# Variants of a minibinder against a prolyl 4-hydroxylase domain protein

The target was the prolyl 4-hydroxylase alpha subunit Fe(2+) 2OG dioxygenase domain-containing protein from Adineta steineri.

Target sequence: MDAKRIEPLHIVKYTSNQQMKPHFDWFTQPNLLKNGGQRVSTFITYLQANCSMGETEFLPIQFNKSLHEHFCDILICDENSDNSDIRFRPLPGNSIFWSNINELKQVEHLTYHSGRPPGENGYKIELNTWTRESSYSVLREK

Starting binder sequence: GIHVPDPNEPPFRVLFQALARKLLRMIAEEDQALEEAQGGPGKRPVRVEISARDEIDFLRREARKL

Every structure and every judgment about binding here was predicted by computation, and none was measured.

## Isoleucine 27 to leucine

The first design changed isoleucine 27 to leucine in the binder's first helix, where it had rested against the target's Ile11 and Ile125. Predicted binding was reduced, and the starting design remained the running best. The variant could not be placed reliably on the target. Since the two side chains are equal in size, the position of the branch probably mattered.

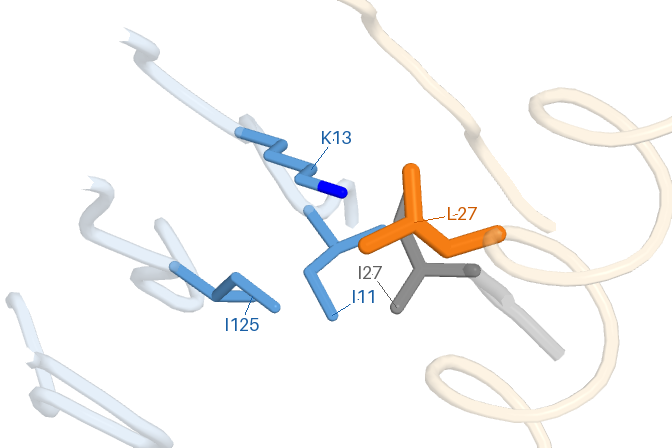
Isoleucine 27 to leucine, with the old side chain gray, the new one orange, and target Ile11, Lys13 and Ile125 blue. Throughout, dashed lines are the polar contacts of just the one model drawn; the description keeps to bonds found in a majority of the models.

## Arginine 47 to tyrosine

On the binder's second strand, arginine 47 to tyrosine replaced a residue that lay across target His10 and Val12 and hydrogen-bonded to the histidine. Predicted binding was essentially unchanged, and the mutation was not kept. Tyrosine touched both residues without the hydrogen bond, suggesting that this bond was dispensable.

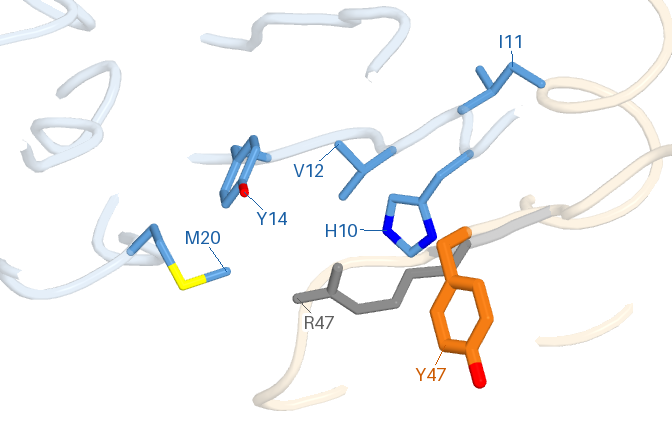
Arginine 47 to tyrosine, beside target His10, Val12, Tyr14 and Met20.

## Leucine 24 to tyrosine

Leucine 24 to tyrosine altered a first-helix contact with target Leu47, Gln48 and Ile125. The calculation strongly disfavored it, so leucine stayed. No dependable complex emerged, perhaps because a long ring with a polar tip could not fit this largely aliphatic patch.

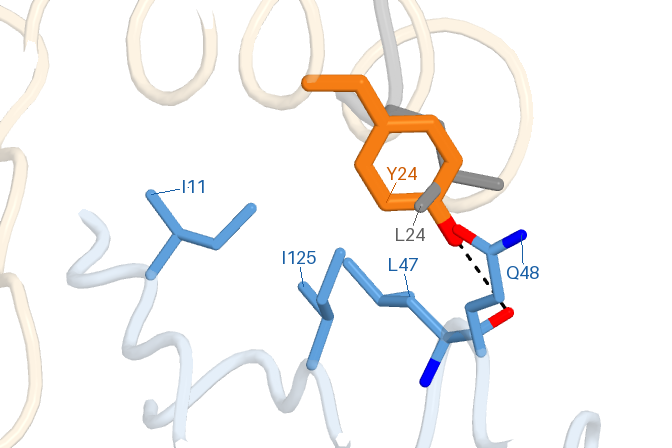
Leucine 24 to tyrosine, among target Ile11, Leu47, Gln48 and Ile125.

## Leucine 19 to phenylalanine and glutamate 49 to tryptophan

This design paired leucine 19 to phenylalanine in the first helix with glutamate 49 to tryptophan on the second strand. The leucine had grazed target Leu127, and the glutamate had hydrogen-bonded to target His10. The modelled interaction got much weaker, and both mutations were dropped. With the binder's placement uncertain, the added bulk at either site could not be separated from the loss of the carboxylate.

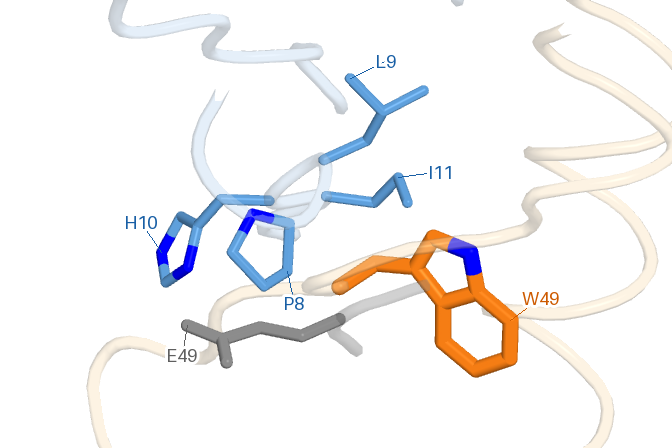
Glutamate 49 to tryptophan near target Pro8, Leu9, His10 and Ile11, with the variant laid onto the earlier design's pose.

## Arginine 47 to lysine

Arginine 47 to lysine preserved the charge of the side chain touching target His10 and Val12. The calculation was indifferent, and arginine stayed. Lysine kept both contacts, but neither it nor binder Glu49 hydrogen-bonded to the histidine, another sign that those bonds contributed little.

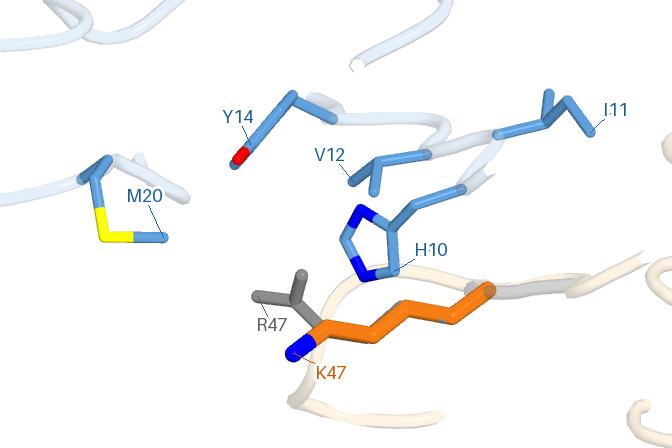
Arginine 47 to lysine, beside target His10, Val12, Tyr14 and Met20.

## Valine 46 to glutamine

Valine 46 to glutamine changed a second-strand residue whose backbone paired with that of target Lys13. The mutation was expected to hurt binding and was set aside. The prediction gave no trustworthy binding mode. Glutamine has the same backbone groups, so the cost may have come from losing valine's beta branch, which favors an extended strand.

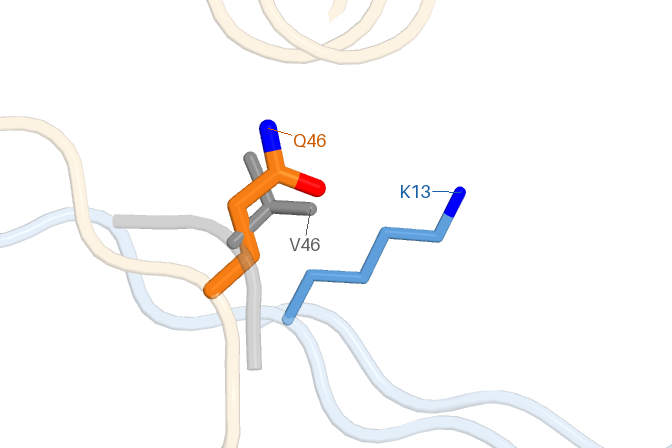
Valine 46 to glutamine, next to target Lys13.

## Isoleucine 2 to phenylalanine

Near the binder's amino terminus, isoleucine 2 to phenylalanine enlarged a residue lying against target Phe58 and Phe88. Predicted binding stayed about level, and isoleucine was retained. The new ring found no stable partner, binder His3 lost its pairing with target Phe97, and binder Val4 left target Ile74, while binder Ile27 gained contact with target Lys13. The terminal segment apparently added little in this background.

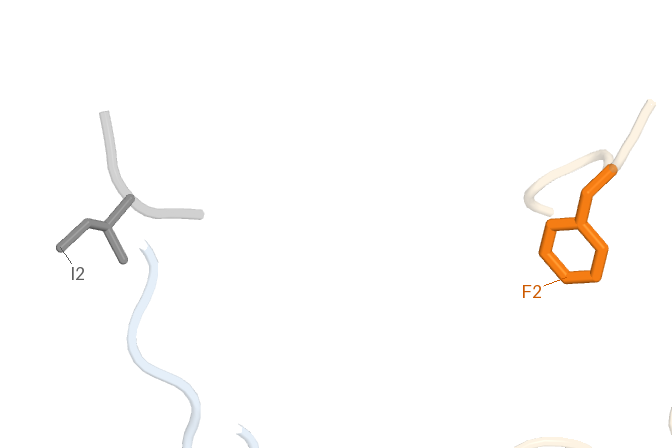
Isoleucine 2 to phenylalanine, with the old binder laid onto the new pose and no target residue close enough to draw.

## Glycine 1 to isoleucine

Glycine 1 to isoleucine added a side chain where the binder only brushed target Phe97, Trp98 and Ser99. The modelled interaction got weaker, so glycine stayed. Isoleucine made the same marginal contacts, which left the result unexplained.

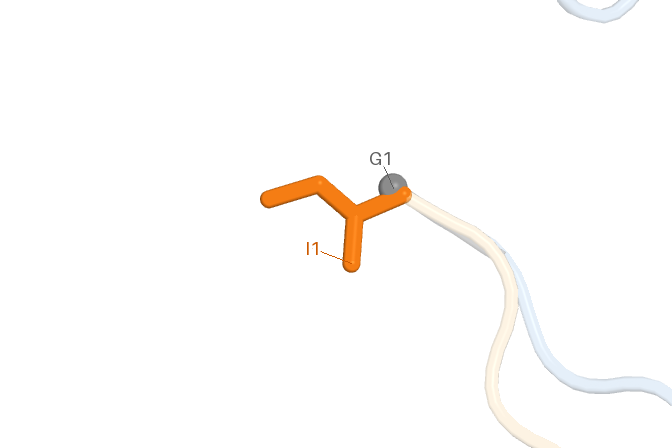
Glycine 1 to isoleucine, with no target residue near enough to be shown.

## Histidine 3 to valine

In the binder's first strand, histidine 3 to valine replaced a residue that leaned on target Phe97 and paired with its backbone. Predicted binding was effectively unchanged, and the running best stood. Valine preserved both interactions, so the position seemed not to need an imidazole ring.

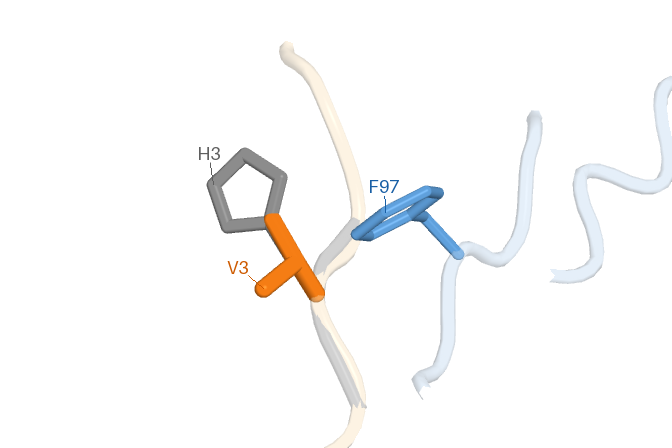
Histidine 3 to valine, against target Phe97.

## Alanine 20 to phenylalanine and valine 48 to threonine

Alanine 20 to phenylalanine came together with valine 48 to threonine. The alanine, in the first helix, had just reached target Leu47, while the valine, on the second strand, had paired with the backbone of target Ile11. Predicted binding was greatly reduced, and neither mutation was kept. No convincing docked structure remained. Crowding by the ring or a hydroxyl in a nonpolar setting could each have been responsible.

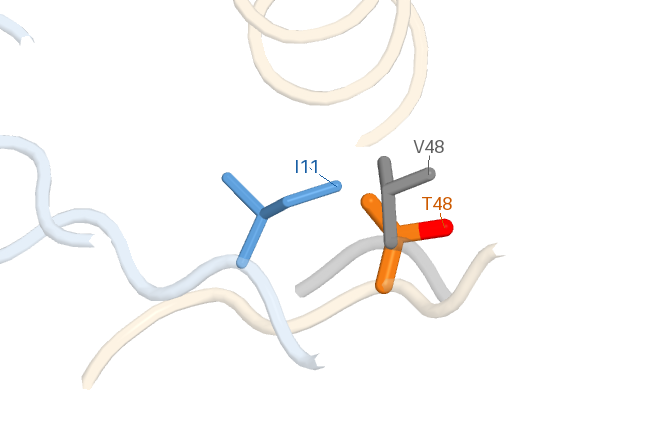
Valine 48 to threonine, next to target Ile11.

## Glutamate 55 to tryptophan

Glutamate 55 to tryptophan changed a second-helix residue in contact with target Leu9. It was expected neither to help nor to hurt, and was not adopted. Tryptophan still met that leucine, but binder Ala52 no longer did. Binder Ile27 and Glu49 picked up target Lys13 and Pro8, respectively, so gains and losses may have cancelled.

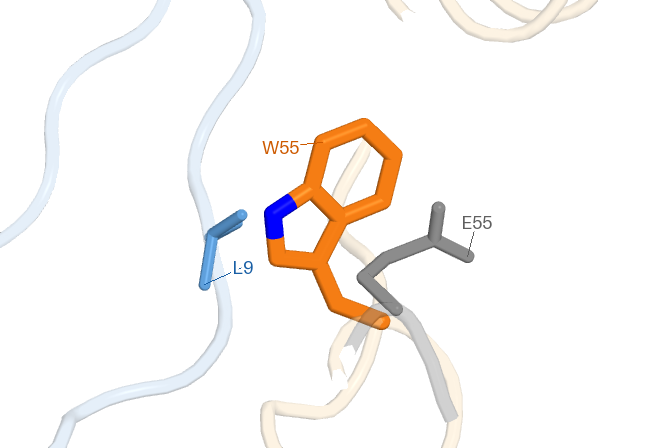
Glutamate 55 to tryptophan, beside target Leu9.

## Proline 7 to leucine

In the loop after the first strand, proline 7 to leucine replaced a residue resting on target Gly93. The modelled interaction got much stronger, and this design became the running best.

Binder Leu7 kept the contact and added a backbone hydrogen bond with Gly93. Nearby, binder Pro5 gained backbone hydrogen bonding to target Ser95, and binder Val4 took over from Ile2 against target Phe88. Proline has no amide hydrogen and restricts the backbone, so replacing it probably let this stretch pair more fully with the target strand.

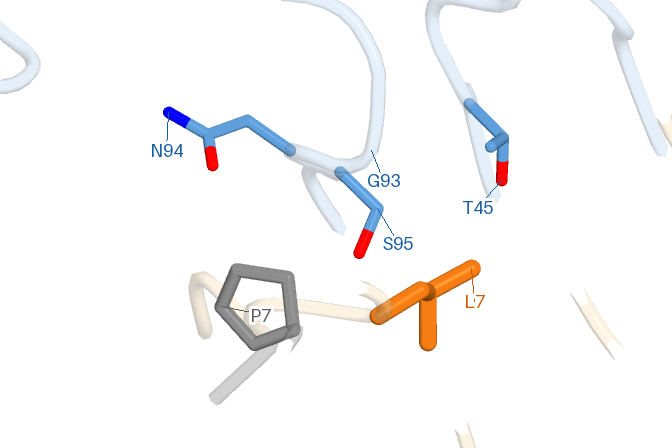
Proline 7 to leucine, with target Thr45, Gly93, Asn94 and Ser95.

## Proline 5 to aspartate and leucine 23 to phenylalanine

With Leu7 in place, proline 5 to aspartate was combined with leucine 23 to phenylalanine. The first-strand proline had touched and hydrogen-bonded to target Ser95, and the first-helix leucine had sat among target Ile11, Leu47 and Leu127. The pair was disfavored by the calculation and discarded.

Aspartate retained only the backbone pairing with Ser95, whereas phenylalanine kept the leucine's partners and also reached target Leu9. Aspartate's poor fit to strands was one plausible cause, and strain from the larger ring was another.

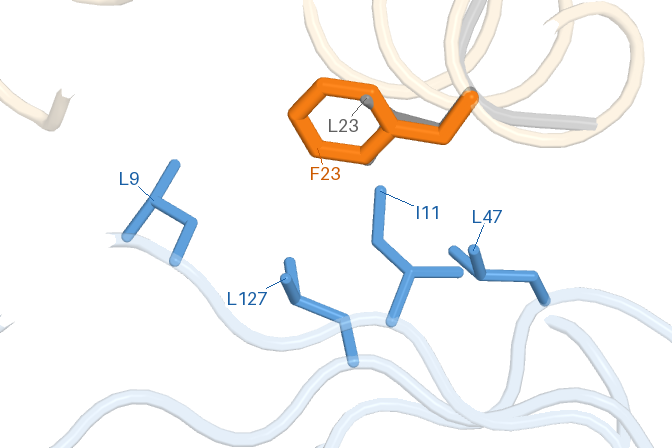
Leucine 23 to phenylalanine, among target Leu9, Ile11, Leu47 and Leu127.

## Arginine 47 to tyrosine and alanine 52 to glutamine

Arginine 47 to tyrosine, over target His10 and Val12, was now joined by alanine 52 to glutamine, at a second-helix position tucked against target Ile6 and Leu9. Together they were expected to hurt binding severely, and the running best stood. The model could not settle on a bound arrangement. The tyrosine alone had been neutral in the starting design, which pointed toward crowding by glutamine, although that mutation was never tested alone.

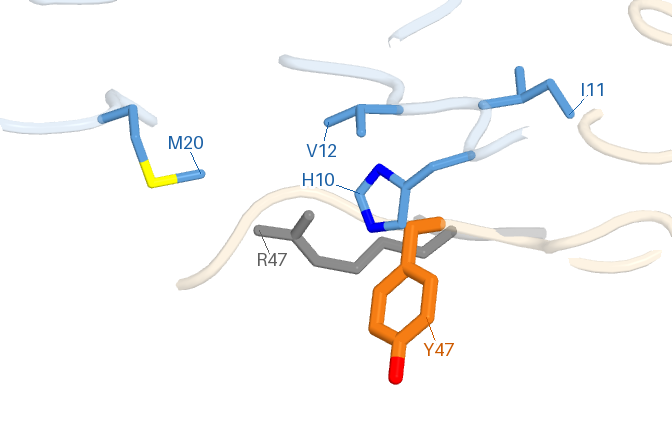
Arginine 47 to tyrosine, near target His10, Ile11, Val12 and Met20.

## Glutamate 55 to valine

Glutamate 55 to valine put a small nonpolar side chain at the second helix's contact with target Leu9. Predicted binding was improved, and Val55 joined Leu7 in the running best.

Valine only skimmed Leu9. Binder Glu49 gained contact with target Pro8, but other contacts lapsed, including that of binder Ile50 with target Ile11. These shifts did not explain the gain, and removing the charge was not clearly the reason either, since tryptophan had been neutral in the starting design.

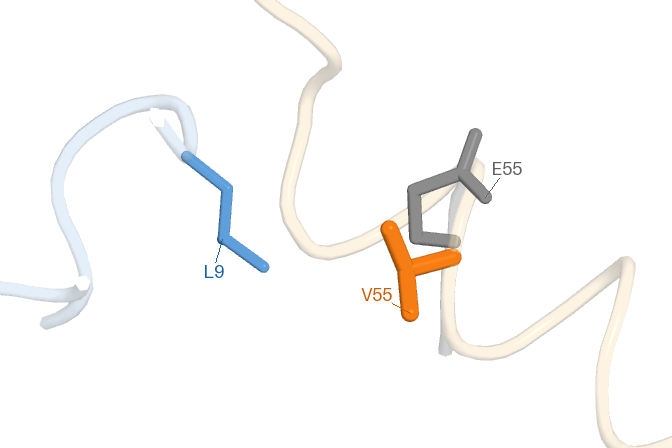
Glutamate 55 to valine, beside target Leu9.

## Isoleucine 50 to valine

Isoleucine 50 to valine trimmed a second-strand residue paired with the backbone of target Leu9. The modelled interaction held steady, and isoleucine stayed. The pairing survived, though binder Val48 lost its packing against target Ile11. Either beta-branched residue seemed able to support the strand.

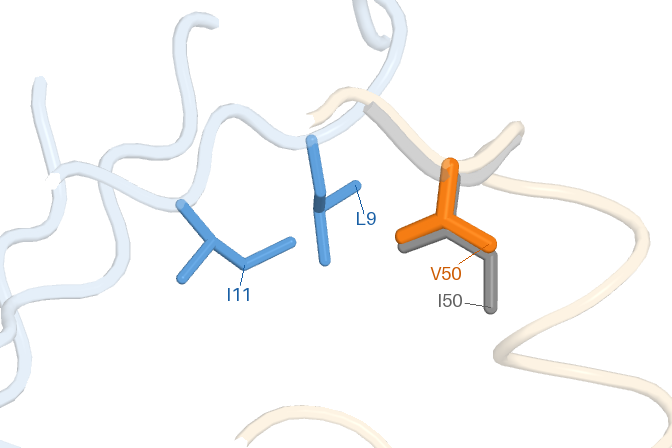
Isoleucine 50 to valine, with target Leu9 and Ile11.

## Isoleucine 27 to methionine

Isoleucine 27 to methionine placed an unbranched chain at the first helix's contact with target Ile11 and Ile125. The calculation had no clear preference, so the mutation was not carried forward. Methionine kept both partners and extended to target Val12 and Lys13. Its flexibility may have allowed a fit that leucine could not manage, though the two were tested in different backgrounds.

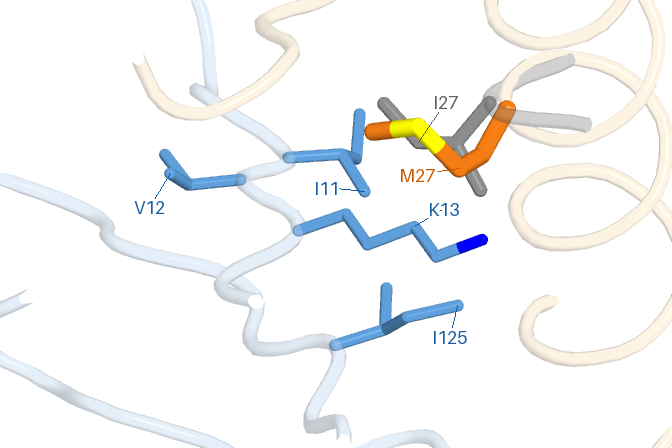
Isoleucine 27 to methionine, among target Ile11, Val12, Lys13 and Ile125.

## Leucine 24 to phenylalanine and glutamate 49 to tyrosine

Leucine 24 to phenylalanine and glutamate 49 to tyrosine were made together. The leucine had contacted target Leu47, Gln48 and Ile125, while the glutamate had touched target Pro8 and hydrogen-bonded to His10. Predicted binding was reduced, and both were rejected.

Phenylalanine lost the contact with Leu47, and tyrosine stayed against Pro8 and His10 without the hydrogen bond. Neither could be blamed alone, but the earlier tyrosine at binder position 24 also suggested that rings fitted poorly there.

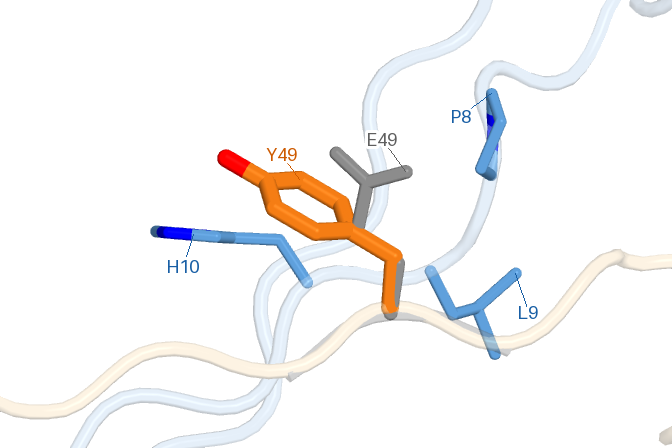
Glutamate 49 to tyrosine, beside target Pro8, Leu9 and His10.

## Proline 5 to isoleucine and glycine 42 to proline

Proline 5 to isoleucine was paired with glycine 42 to proline. The first-strand proline had touched target Phe43 and paired with Ser95, while the glycine, in the loop before the second strand, had lightly met target Gln18. The calculation favored this design, and both mutations entered the running best.

Binder Ile5 kept the pairing and lay against target Ser95 and Phe97, and the backbone of binder Pro42 hydrogen-bonded to Gln18. Binder Ile2 also gained target Ile61 and Trp98, and binder Val4 gained target Ile96. A better strand former at position 5, a stiffer loop at position 42, or both could have accounted for the result.

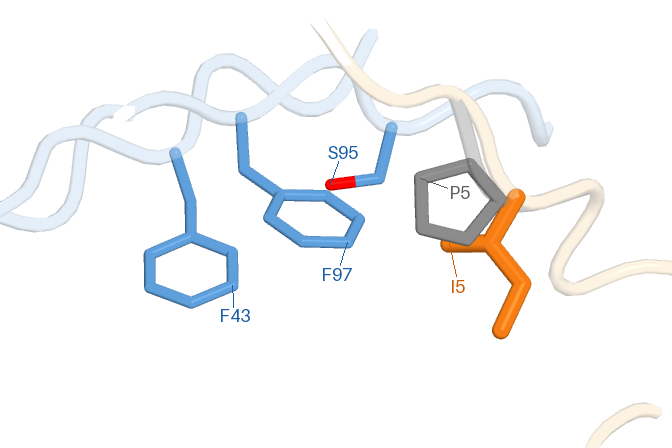
Proline 5 to isoleucine, with target Phe43, Ser95 and Phe97.

## The overall best design and what the predictions favor

The best design carried proline 5 to isoleucine, proline 7 to leucine, glycine 42 to proline and glutamate 55 to valine. Its predicted binding was far better than that of the start, and its interface was modelled with confidence.

Final binder sequence: GIHVIDLNEPPFRVLFQALARKLLRMIAEEDQALEEAQGGPPKRPVRVEISARDVIDFLRREARKL

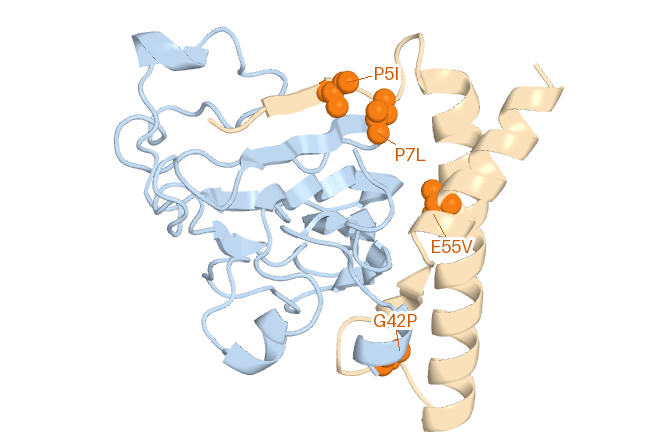
The whole final complex, with the target pale blue, the binder pale orange and the side chains that differ from the start as orange spheres.

The predictions favored a binder that paired its backbone with two stretches of the target. Binder positions 3, 5 and 7 ran along target Phe97, Ser95 and Gly93, with hydrophobic side chains at binder positions 2 and 4 alongside. Leucine in place of proline at position 7 gave the largest predicted gain, probably by freeing the backbone to hydrogen-bond. Binder positions 46, 48 and 50 paired with target Lys13, Ile11 and Leu9, and were well served by valine or isoleucine. Binder positions 3 and 47 tolerated other side chains.

Between these strands, binder Phe16, Leu23, Leu24 and Ile27 covered the hydrophobic surface around target Ile11, Leu47, Ile125 and Leu127. The calculation preferred leucine at position 24 and accepted isoleucine or methionine at 27. The best design also kept a salt bridge from binder Asp31 to target Lys13, backbone hydrogen bonds from binder residues 42 to 44 to target Gln18, and small nonpolar side chains at binder positions 52 and 55.

The predictions argued against isoleucine at binder position 1, tyrosine at 24, leucine at 27 and glutamine at 46. Aromatic residues at 19, 20, 23 and 49, phenylalanine at 24, aspartate at 5, threonine at 48 and glutamine at 52 were suspect too, but appeared only in disfavored pairs. Overall, backbone pairing and side chains of the right shape seemed to count for more than added bulk.